# Antibody substitutions against glycine cleavage system H protein

The starting design is an antibody Fv modelled against glycine cleavage system H protein from Bacteroidota. Every structure and binding outcome here comes from computation, not measurement.

Target: MKYSKEHTWVTIEGDTATVGISHFAQQQLGDIVYVDVESVGTTLAQDAIFGTIEAIKTVSDLFMPIAGEVVAFNEELLQHPEKVNKHPYTEGWIIKIKPTQPQEYDLLLSEEEYNELYAQV

Starting design: VH: EVQLVESGGGLVQPGGSLKLSCAASGFTFSDSYMNWVRQAPGKGLEWVARIRNKLYNYDTYYADSVKDRFTISRDDSKNTAYLQMNNLKTEDTAVYYCARIEYGFLSSTIYWGQGTLVTVSS VL: QTVVTQEPSLTVSPGGTVTLTCGSSTGAVGGGYLENWVQQKPGQAPRGLIGSTRHRESGTPARFSGSLLGGKAALTLSGVQPEDEAEYYCLLYYNSLRVFGGGTKLTVL

A model of the two together, with the target as the first chain:
């Protein structure tokens, strides 16, 4: 699992990657009330906006950790957005993508590096 | 207000030693990571060293140019970071800044001191 | 050894638009590598401008914007002012180390 500085995580299994937000990000946002992804079927570059996430206190953009075609949205989040808070790395996944530049994954932050920067809060 | 104040710069001969201090205020120093950055006359910025907080066992990192000659340290009770510089060379002549990088949810912020001049000359 | 490359100098007219770039010898600059853009005026200490890819620090004018462009970090100044004449550095995070670019001297004429 690797992380961007925009607090998206990514795991790759075969030709498919799963993307969500980190535990740090869901803590900072607070209770998630809505997740909006209209990018399914599009190909997005690294760091492009793929959707938005709304908490009680704020709305934040969601950024691609690596370039890819967005192939699925976790539709359980339409009725159960709190899964992002409760299980950000498992049931709280947001999109699945087909990476178009898989070498970008190797340039992301490791879990140790990410926690070094953001777990100090 | 975040403030970083460097001290301890001066003139030293090659092979000599010098210890710099960075007095910090306006934030929780014990939670922060601290950095030293230098700038030789007429040159660009060069990152020198970093020290982590107690949670990460005060781990240290150095640029190759200073490794084994410089030691970064800290005293959390005094809100002060240090740079011990040994076996100094003429190419170590620079203004030395301490810097704090604050990592937030949306952004990182970098805070700089005013710098202290170290001159290594025969 | 990672080398971070910036244009050595650029010139822009007041009110013009200019883009500074920051590339790495190790490959594309991704969303995990860019720490900051830093401004330094002659005789002054450096000043942070933009954290990570695009997040302006407090006090950074809106004419400064950051992005990733063609595998590089980019700093764009739109509507450049005479006081923007300075050196600009990018700072990359790589393997627990930090590496500054060589700096871009921006001249406003």
């Amino acid at each position: 699992m690797k992380y961007s500085k925009e607090h998206t995580w990514v795991t790759i299994e075969g030709d498919t990657a799963t993307v969500g937000i980190s535990h740090f990000a869901q803590q900072q946002l607070g209770d998630i009330v809505y997740v909006d992804v209209e990018s399914v079927g599009t190909t997005l570059a690294q760091d492009a906006i793929f959707g938005t996430i709304e908490a009680i206190k704020t709305v934040s953009d969601l950024f691609m950790p690596i370039a890819g075609e967005v192939v699925a949205f976790n539709e359980e989040l339409l009725q159960h957005p709190e899964k992002v808070n409760k299980h950000p790395y498992t049931e709280g996944w947001i999109i699945k993508i087909k990476p178009t530049q898989p070498q970008e994954y190797d340039l992301l932050l490791s879990e140790e590096e990410y926690n070094e920067l953001y777990a100090q809060v | 207000e975040v403030q970083l104040v460097e001290s301890g710069g001066g003139l030293v001969q090659p092979g000599g030693s010098l210890k710099l201090s960075c007095a910090a205020s306006g934030f929780t120093f014990s939670d922060s990571y601290m950095n030293w950055v230098r700038q030789a006359p007429g040159k660009g910025l060069e990152w020198v060293a970093r020290i982590r907080n107690k949670l990460y066992n005060y781990d240290t990192y150095y640029a190759d140019s200073v490794k084994d000659r410089f030691t970064i340290s800290r005293d959390d009770s005094k809100n002060t970071a240090y740079l011990q510089m040994n076996n100094l060379k003429t190419e170590d002549t620079a203004v030395y800044y301490c810097a704090r990088i604050e990592y937030g949810f949306l952004s990182s912020t970098i805070y700089w001191g005013q710098g202290t001049l170290v001159t290594v000359s025969s | 050894q990672t080398v971070v490359t910036q244009e050595p100098s650029l010139t822009v007219s007041p009110g013009g638009t200019v883009t500074l770039t920051c590339g790495s010898s190790t490959g594309a600059v991704g969303g995990g590598y860019l720490e900051n853009w830093v401004q330094q005026k002659p005789g002054q200490a450096p000043r942070g401008l933009i954290g990570s890819t695009r997040h302006r620090e407090s006090g950074t004018p809106a004419r400064f914007s950051g992005s990733l462009l063609g595998g590089k970090a980019a700093l764009t100044l739109s509507g450049v002012q005479p006081e923007d004449e300075a050196e600009y550095y990018c700072l990359l995070y790589y393997n627990s180390l930090r590496v500054f670019g060589g700096g871009t001297k921006l001249t406003v004429l």

Numbering is sequential along each chain. Binder residues are marked VH or VL, and unmarked residues are the target's.

VH R50 and VH R52 form salt bridges with helical E116, while VH F105 nestles among H7, F24, A25, Q28 and L29. VL E35 pairs with K5, and VL R54 with E6 and D47. This design is the first reference, the running best from which each mutant is made.

## Mutant 1: VL R54V, VL N95Y

What do these CDR-L2 and CDR-L3 substitutions do?

Prediction: The mutant comes out behind and cannot be placed reliably. VL N95 only grazed E113, whereas valine cannot reproduce the VL R54 salt bridges to E6 and D47. Either substitution could be responsible.

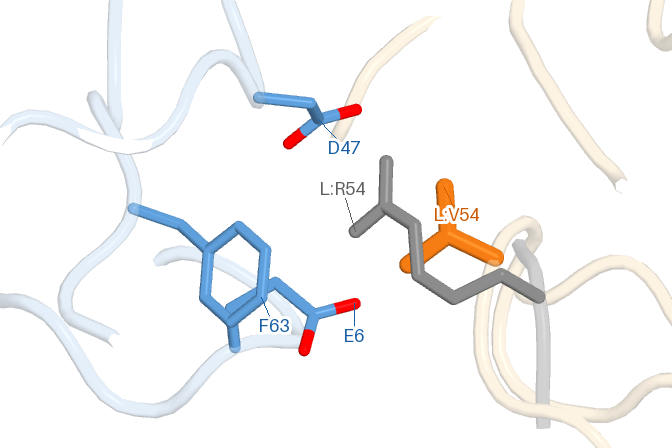
VL R54V near E6, D47 and F63, with the old side chain gray, the new orange and target residues blue. Only one of the repeated predictions is pictured each time, with dashes for its possible hydrogen bonds; the discussion ignores those that don't recur across predictions.

## Mutant 2: VH Y103I, VL G30T, VL Y93K

What if both CDR3 loops and CDR-L1 change?

Prediction: Binding is predicted to weaken greatly, with no dependable pose. VH Y103 lay against L117 and Y118, and VL Y93 against L109 and E113, so lost aromatic packing may matter. VL G30 merely brushed Q46.

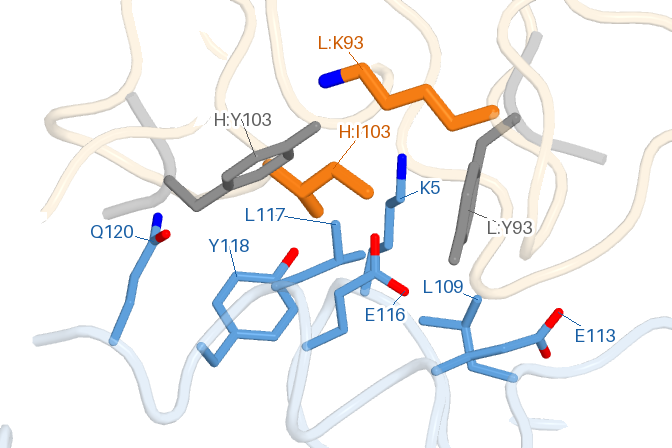
VH Y103I and VL Y93K overlaid on the reference pose near L109, E113, L117 and Y118.

## Mutant 3: VH Y56K, VL R54L

How does altering both CDR2 loops compare?

Prediction: The mutant comes out about level. VH K56 gives up tyrosine's packing against E116, and the VH R52 salt bridge disappears. VL L54 rests against D47 without arginine's salt bridges. New contacts from VH L106 to E6 and F63 may compensate.

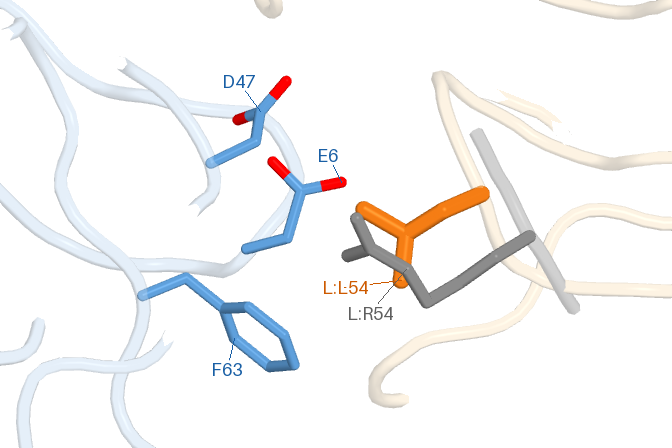
VL R54L beside E6, D47 and F63.

## Mutant 4: VH F105L, VH T109S

What follows from smaller side chains in CDR-H3?

Prediction: Modelled binding is essentially unchanged. VH L105 loses the F24 contact and a backbone hydrogen bond but still meets H7, A25, Q28 and L29, suggesting that another hydrophobic residue can serve. VH position 109 has no consistent contact either way.

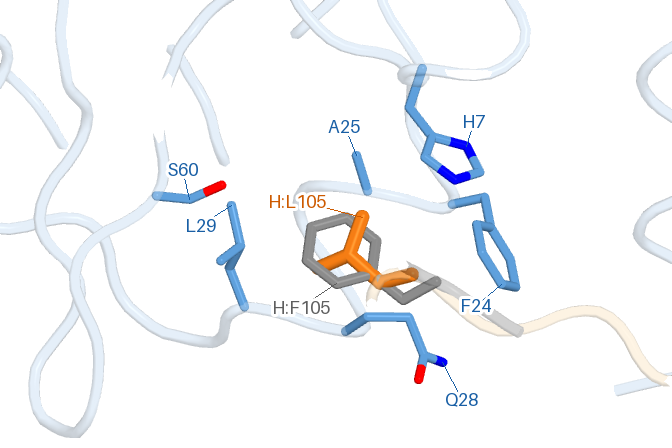
VH F105L among H7, F24, A25, Q28 and L29.

## Mutant 5: VH Y33S, VL Y33L

What happens when each CDR1 loses a tyrosine?

Prediction: This mutant is predicted to bind better and becomes the reference. VH Y33 hydrogen-bonded to the E116 backbone, and VL Y33 to that of L107. Their smaller replacements only skim the target, so the contacts do not explain the gain.

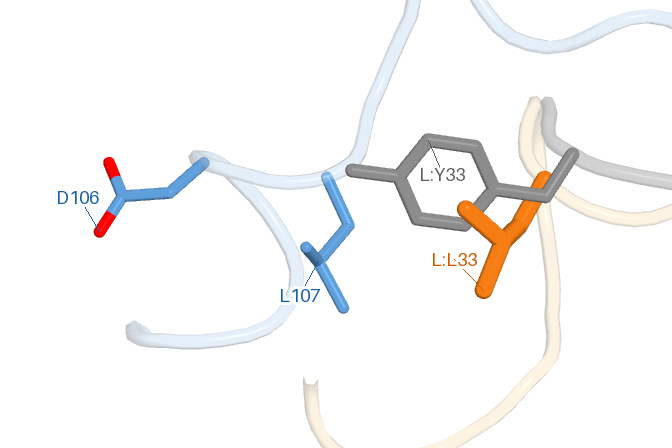
VL Y33L beside D106 and L107.

## Mutant 6: VH S33Y, VL H55N, VL R98W

How does restoring the CDR-H1 tyrosine fare alongside CDR-L2 and CDR-L3 substitutions?

Prediction: The trio is predicted to strengthen binding and carries forward. VH Y33 regains its E116 hydrogen bond, VL N55 loses histidine's bond to E6, and VL W98 makes no lasting contact. Nearby, VL L33 and VL L34 engage K5 more closely, which may help.

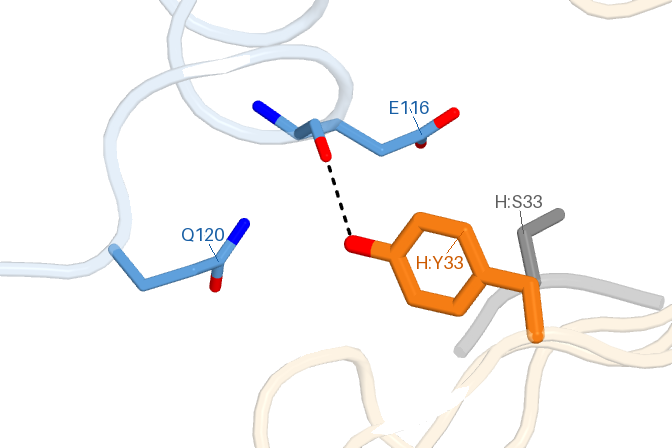
VH S33Y beside E116 and Q120.

## Mutant 7: VH Y33S, VL W98Y

What about serine in CDR-H1 with tyrosine in CDR-L3?

Prediction: The mutant falls far behind, and its placement is uncertain. Serine lacks the reach of VH Y33 toward E116, yet mutant 5 tolerated it. That casts suspicion on VL W98Y or the combination, although the tryptophan had no persistent target contact.

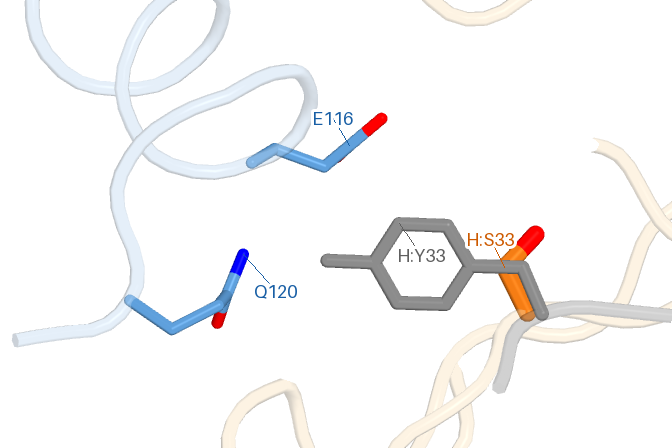
VH Y33S overlaid on the reference pose near E116 and Q120.

## Mutant 8: VH F105S, VL G31K

How do polar residues in CDR-H3 and CDR-L1 fare?

Prediction: Much worse binding is expected, and no clear pose emerges. Serine probably cannot fill the largely hydrophobic site of VH F105. Lysine may also disturb the backbone hydrogen bonds from VL G31 to K5 and D47.

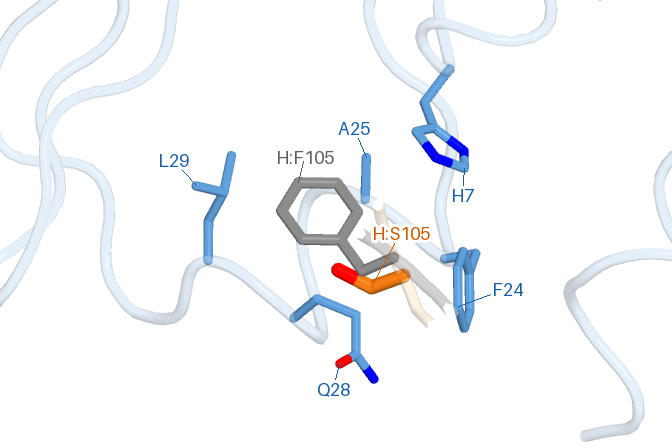
VH F105S overlaid on the reference pose among H7, F24, A25, Q28 and L29.

## Mutant 9: VH Y33S, VL N55H

What if serine returns to CDR-H1 and histidine to CDR-L2?

Prediction: The mutant comes out far ahead and becomes the reference. VH S33 loses the E116 hydrogen bond, VL H55 finds no regular partner, and VH Y56 gains contact with E112. These changes hardly explain so large a gain. Only VL R98W separates this design from mutant 5, so tryptophan appears helpful here, perhaps by supporting the loops.

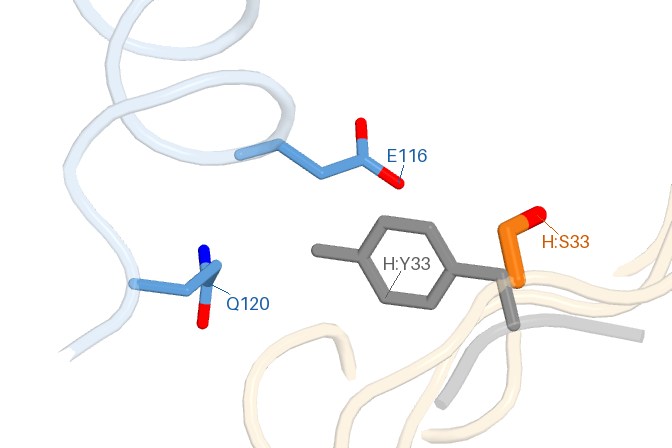
VH Y33S beside E116 and Q120.

## Mutant 10: VH F105Y, VL G30Y, VL G31S

What comes of adding a CDR-H3 hydroxyl and replacing two CDR-L1 glycines?

Prediction: Together they are predicted to weaken binding sharply. VH Y105 keeps phenylalanine's contacts and hydrogen-bonds to S60, while VL Y30 bonds to L107 and VL S31 to D47. However, the pose shifts, and VL positions 31 and 33 lose their backbone bonds to K5, possibly outweighing those additions.

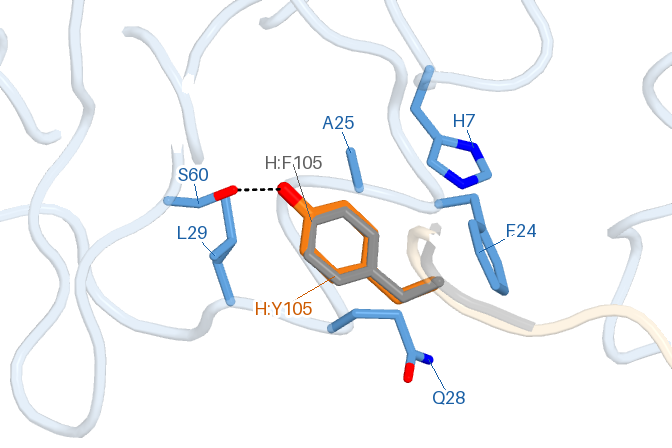
VH F105Y among H7, F24, Q28, L29 and S60.

## Mutant 11: VH S33Y, VH T109S, VL L33G

How does changing both CDR1 loops and CDR-H3 compare?

Prediction: This mutant is predicted to bind far worse. VH Y33 again bonds to E116, and VH S109 remains uninvolved. VL G33 loses leucine's packing against L107 and its backbone bond to K5. A looser CDR-L1 is a plausible cause, though not isolated here.

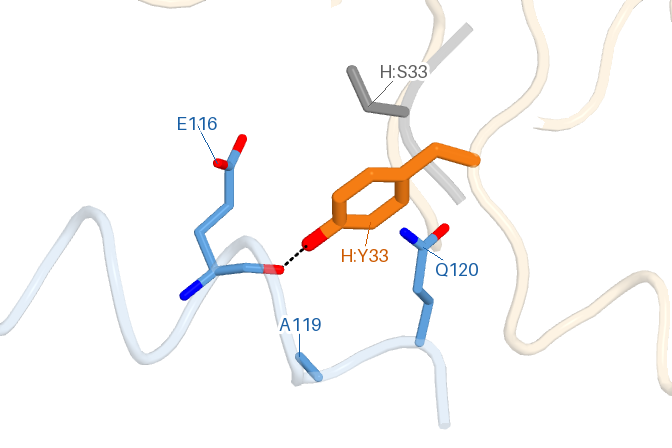
VH S33Y near E116, A119 and Q120.

## Mutant 12: VH R52H, VH Y56R

What if arginine sits elsewhere in CDR-H2?

Prediction: The pair lands far behind. VH H52 hydrogen-bonds to E116 where arginine formed salt bridges with both E112 and E116. VH R56 contacts N115 and E116, leaving tyrosine's partner E112, and forms no salt bridge. The placement of the charge seems to matter.

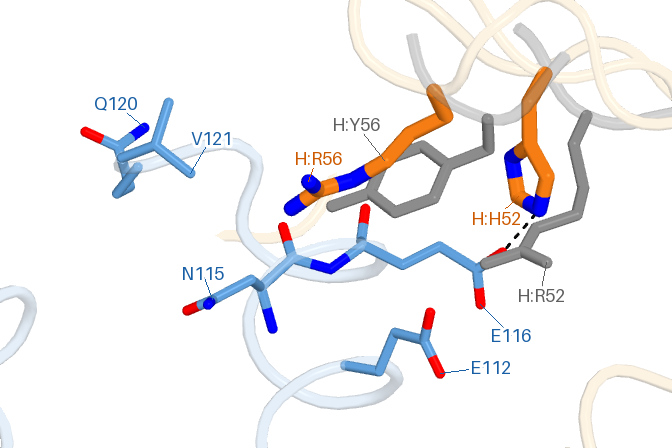
VH R52H and VH Y56R near E112, N115 and E116.

## Mutant 13: VL G27Y, VL G31W, VL S96H

What do added rings in CDR-L1 and CDR-L3 bring?

Prediction: Computed binding is much weaker. VL Y27 and VL H96 press more closely against L107 and E113, respectively. VL W31 spreads over S4, K5, E6, Q46 and D47 but loses glycine's backbone bond to K5, as does VL L33. Extra bulk apparently cannot replace that close fit.

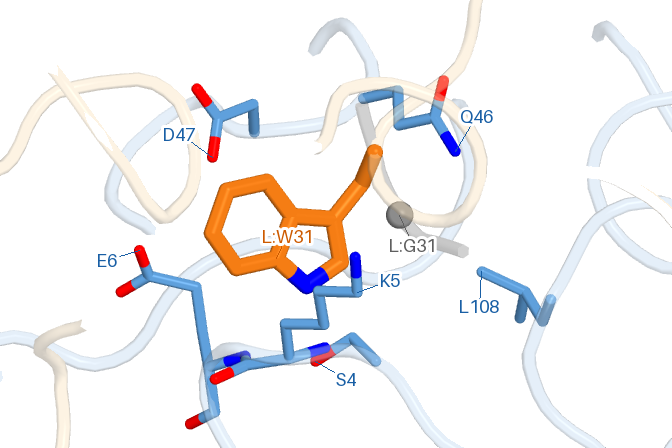
VL G31W among S4, K5, E6, Q46 and D47.

## Mutant 14: VH R52N, VL V29Y

How does asparagine in CDR-H2 fare with tyrosine in CDR-L1?

Prediction: The mutant trails the reference by a wide margin. Neutral VH N52 trades the E112 and E116 salt bridges for a hydrogen bond to E116, while VL position 29 stays peripheral. As in mutant 12, lost charge pairing is a likely contributor.

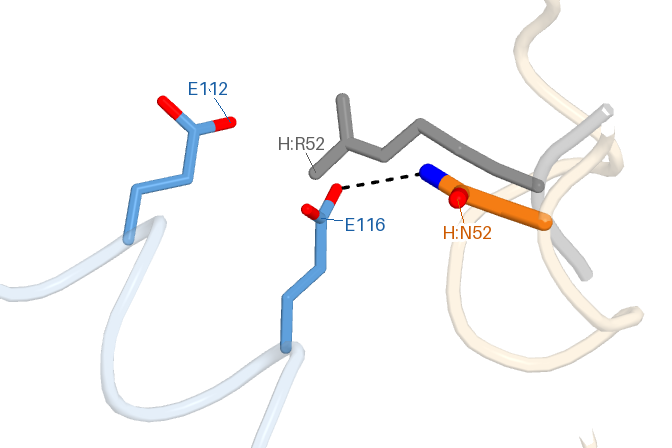
VH R52N beside E112 and E116.

## The design with VH Y33S, VL Y33L and VL R98W

Mutant 9 is the best overall and is predicted to bind far better than the start.

Final design: VH: EVQLVESGGGLVQPGGSLKLSCAASGFTFSDSSMNWVRQAPGKGLEWVARIRNKLYNYDTYYADSVKDRFTISRDDSKNTAYLQMNNLKTEDTAVYYCARIEYGFLSSTIYWGQGTLVTVSS VL: QTVVTQEPSLTVSPGGTVTLTCGSSTGAVGGGLLENWVQQKPGQAPRGLIGSTRHRESGTPARFSGSLLGGKAALTLSGVQPEDEAEYYCLLYYNSLWVFGGGTKLTVL

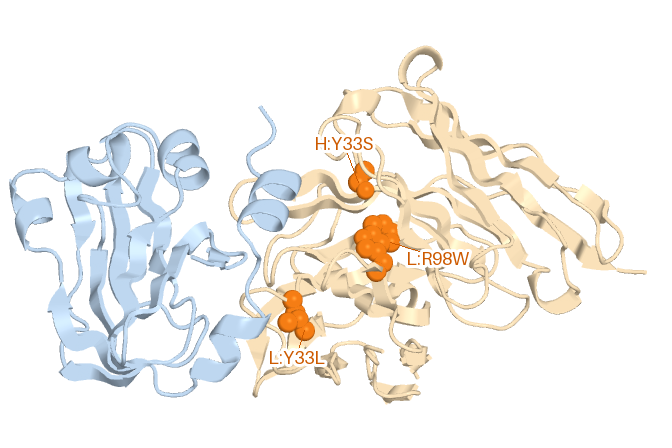
The final complex, with the target pale blue, the binder pale orange and side chains differing from the start as orange spheres.

## What this target wants from a binder

The predictions favor positive charge facing the acidic helix, with VH R50 at E116 and VH R52 at both E112 and E116. They also favor hydrophobic packing from CDR-H3: phenylalanine or leucine at VH position 105 near H7 and L29, VH L106 against F63, and VH Y103 against L117 and Y118.

Around K5, the preferred arrangement combines backbone hydrogen bonds from VL G31 and VL L33 with a salt bridge from VL E35. VL W98 seems to help indirectly, while serine at VH position 33 appears in both better and worse mutants.

The models argue against removing the VH R52 charge, replacing VL G31, or shrinking VH F105 to serine or VL L33 to glycine. Each caution is an inference from substitutions made together.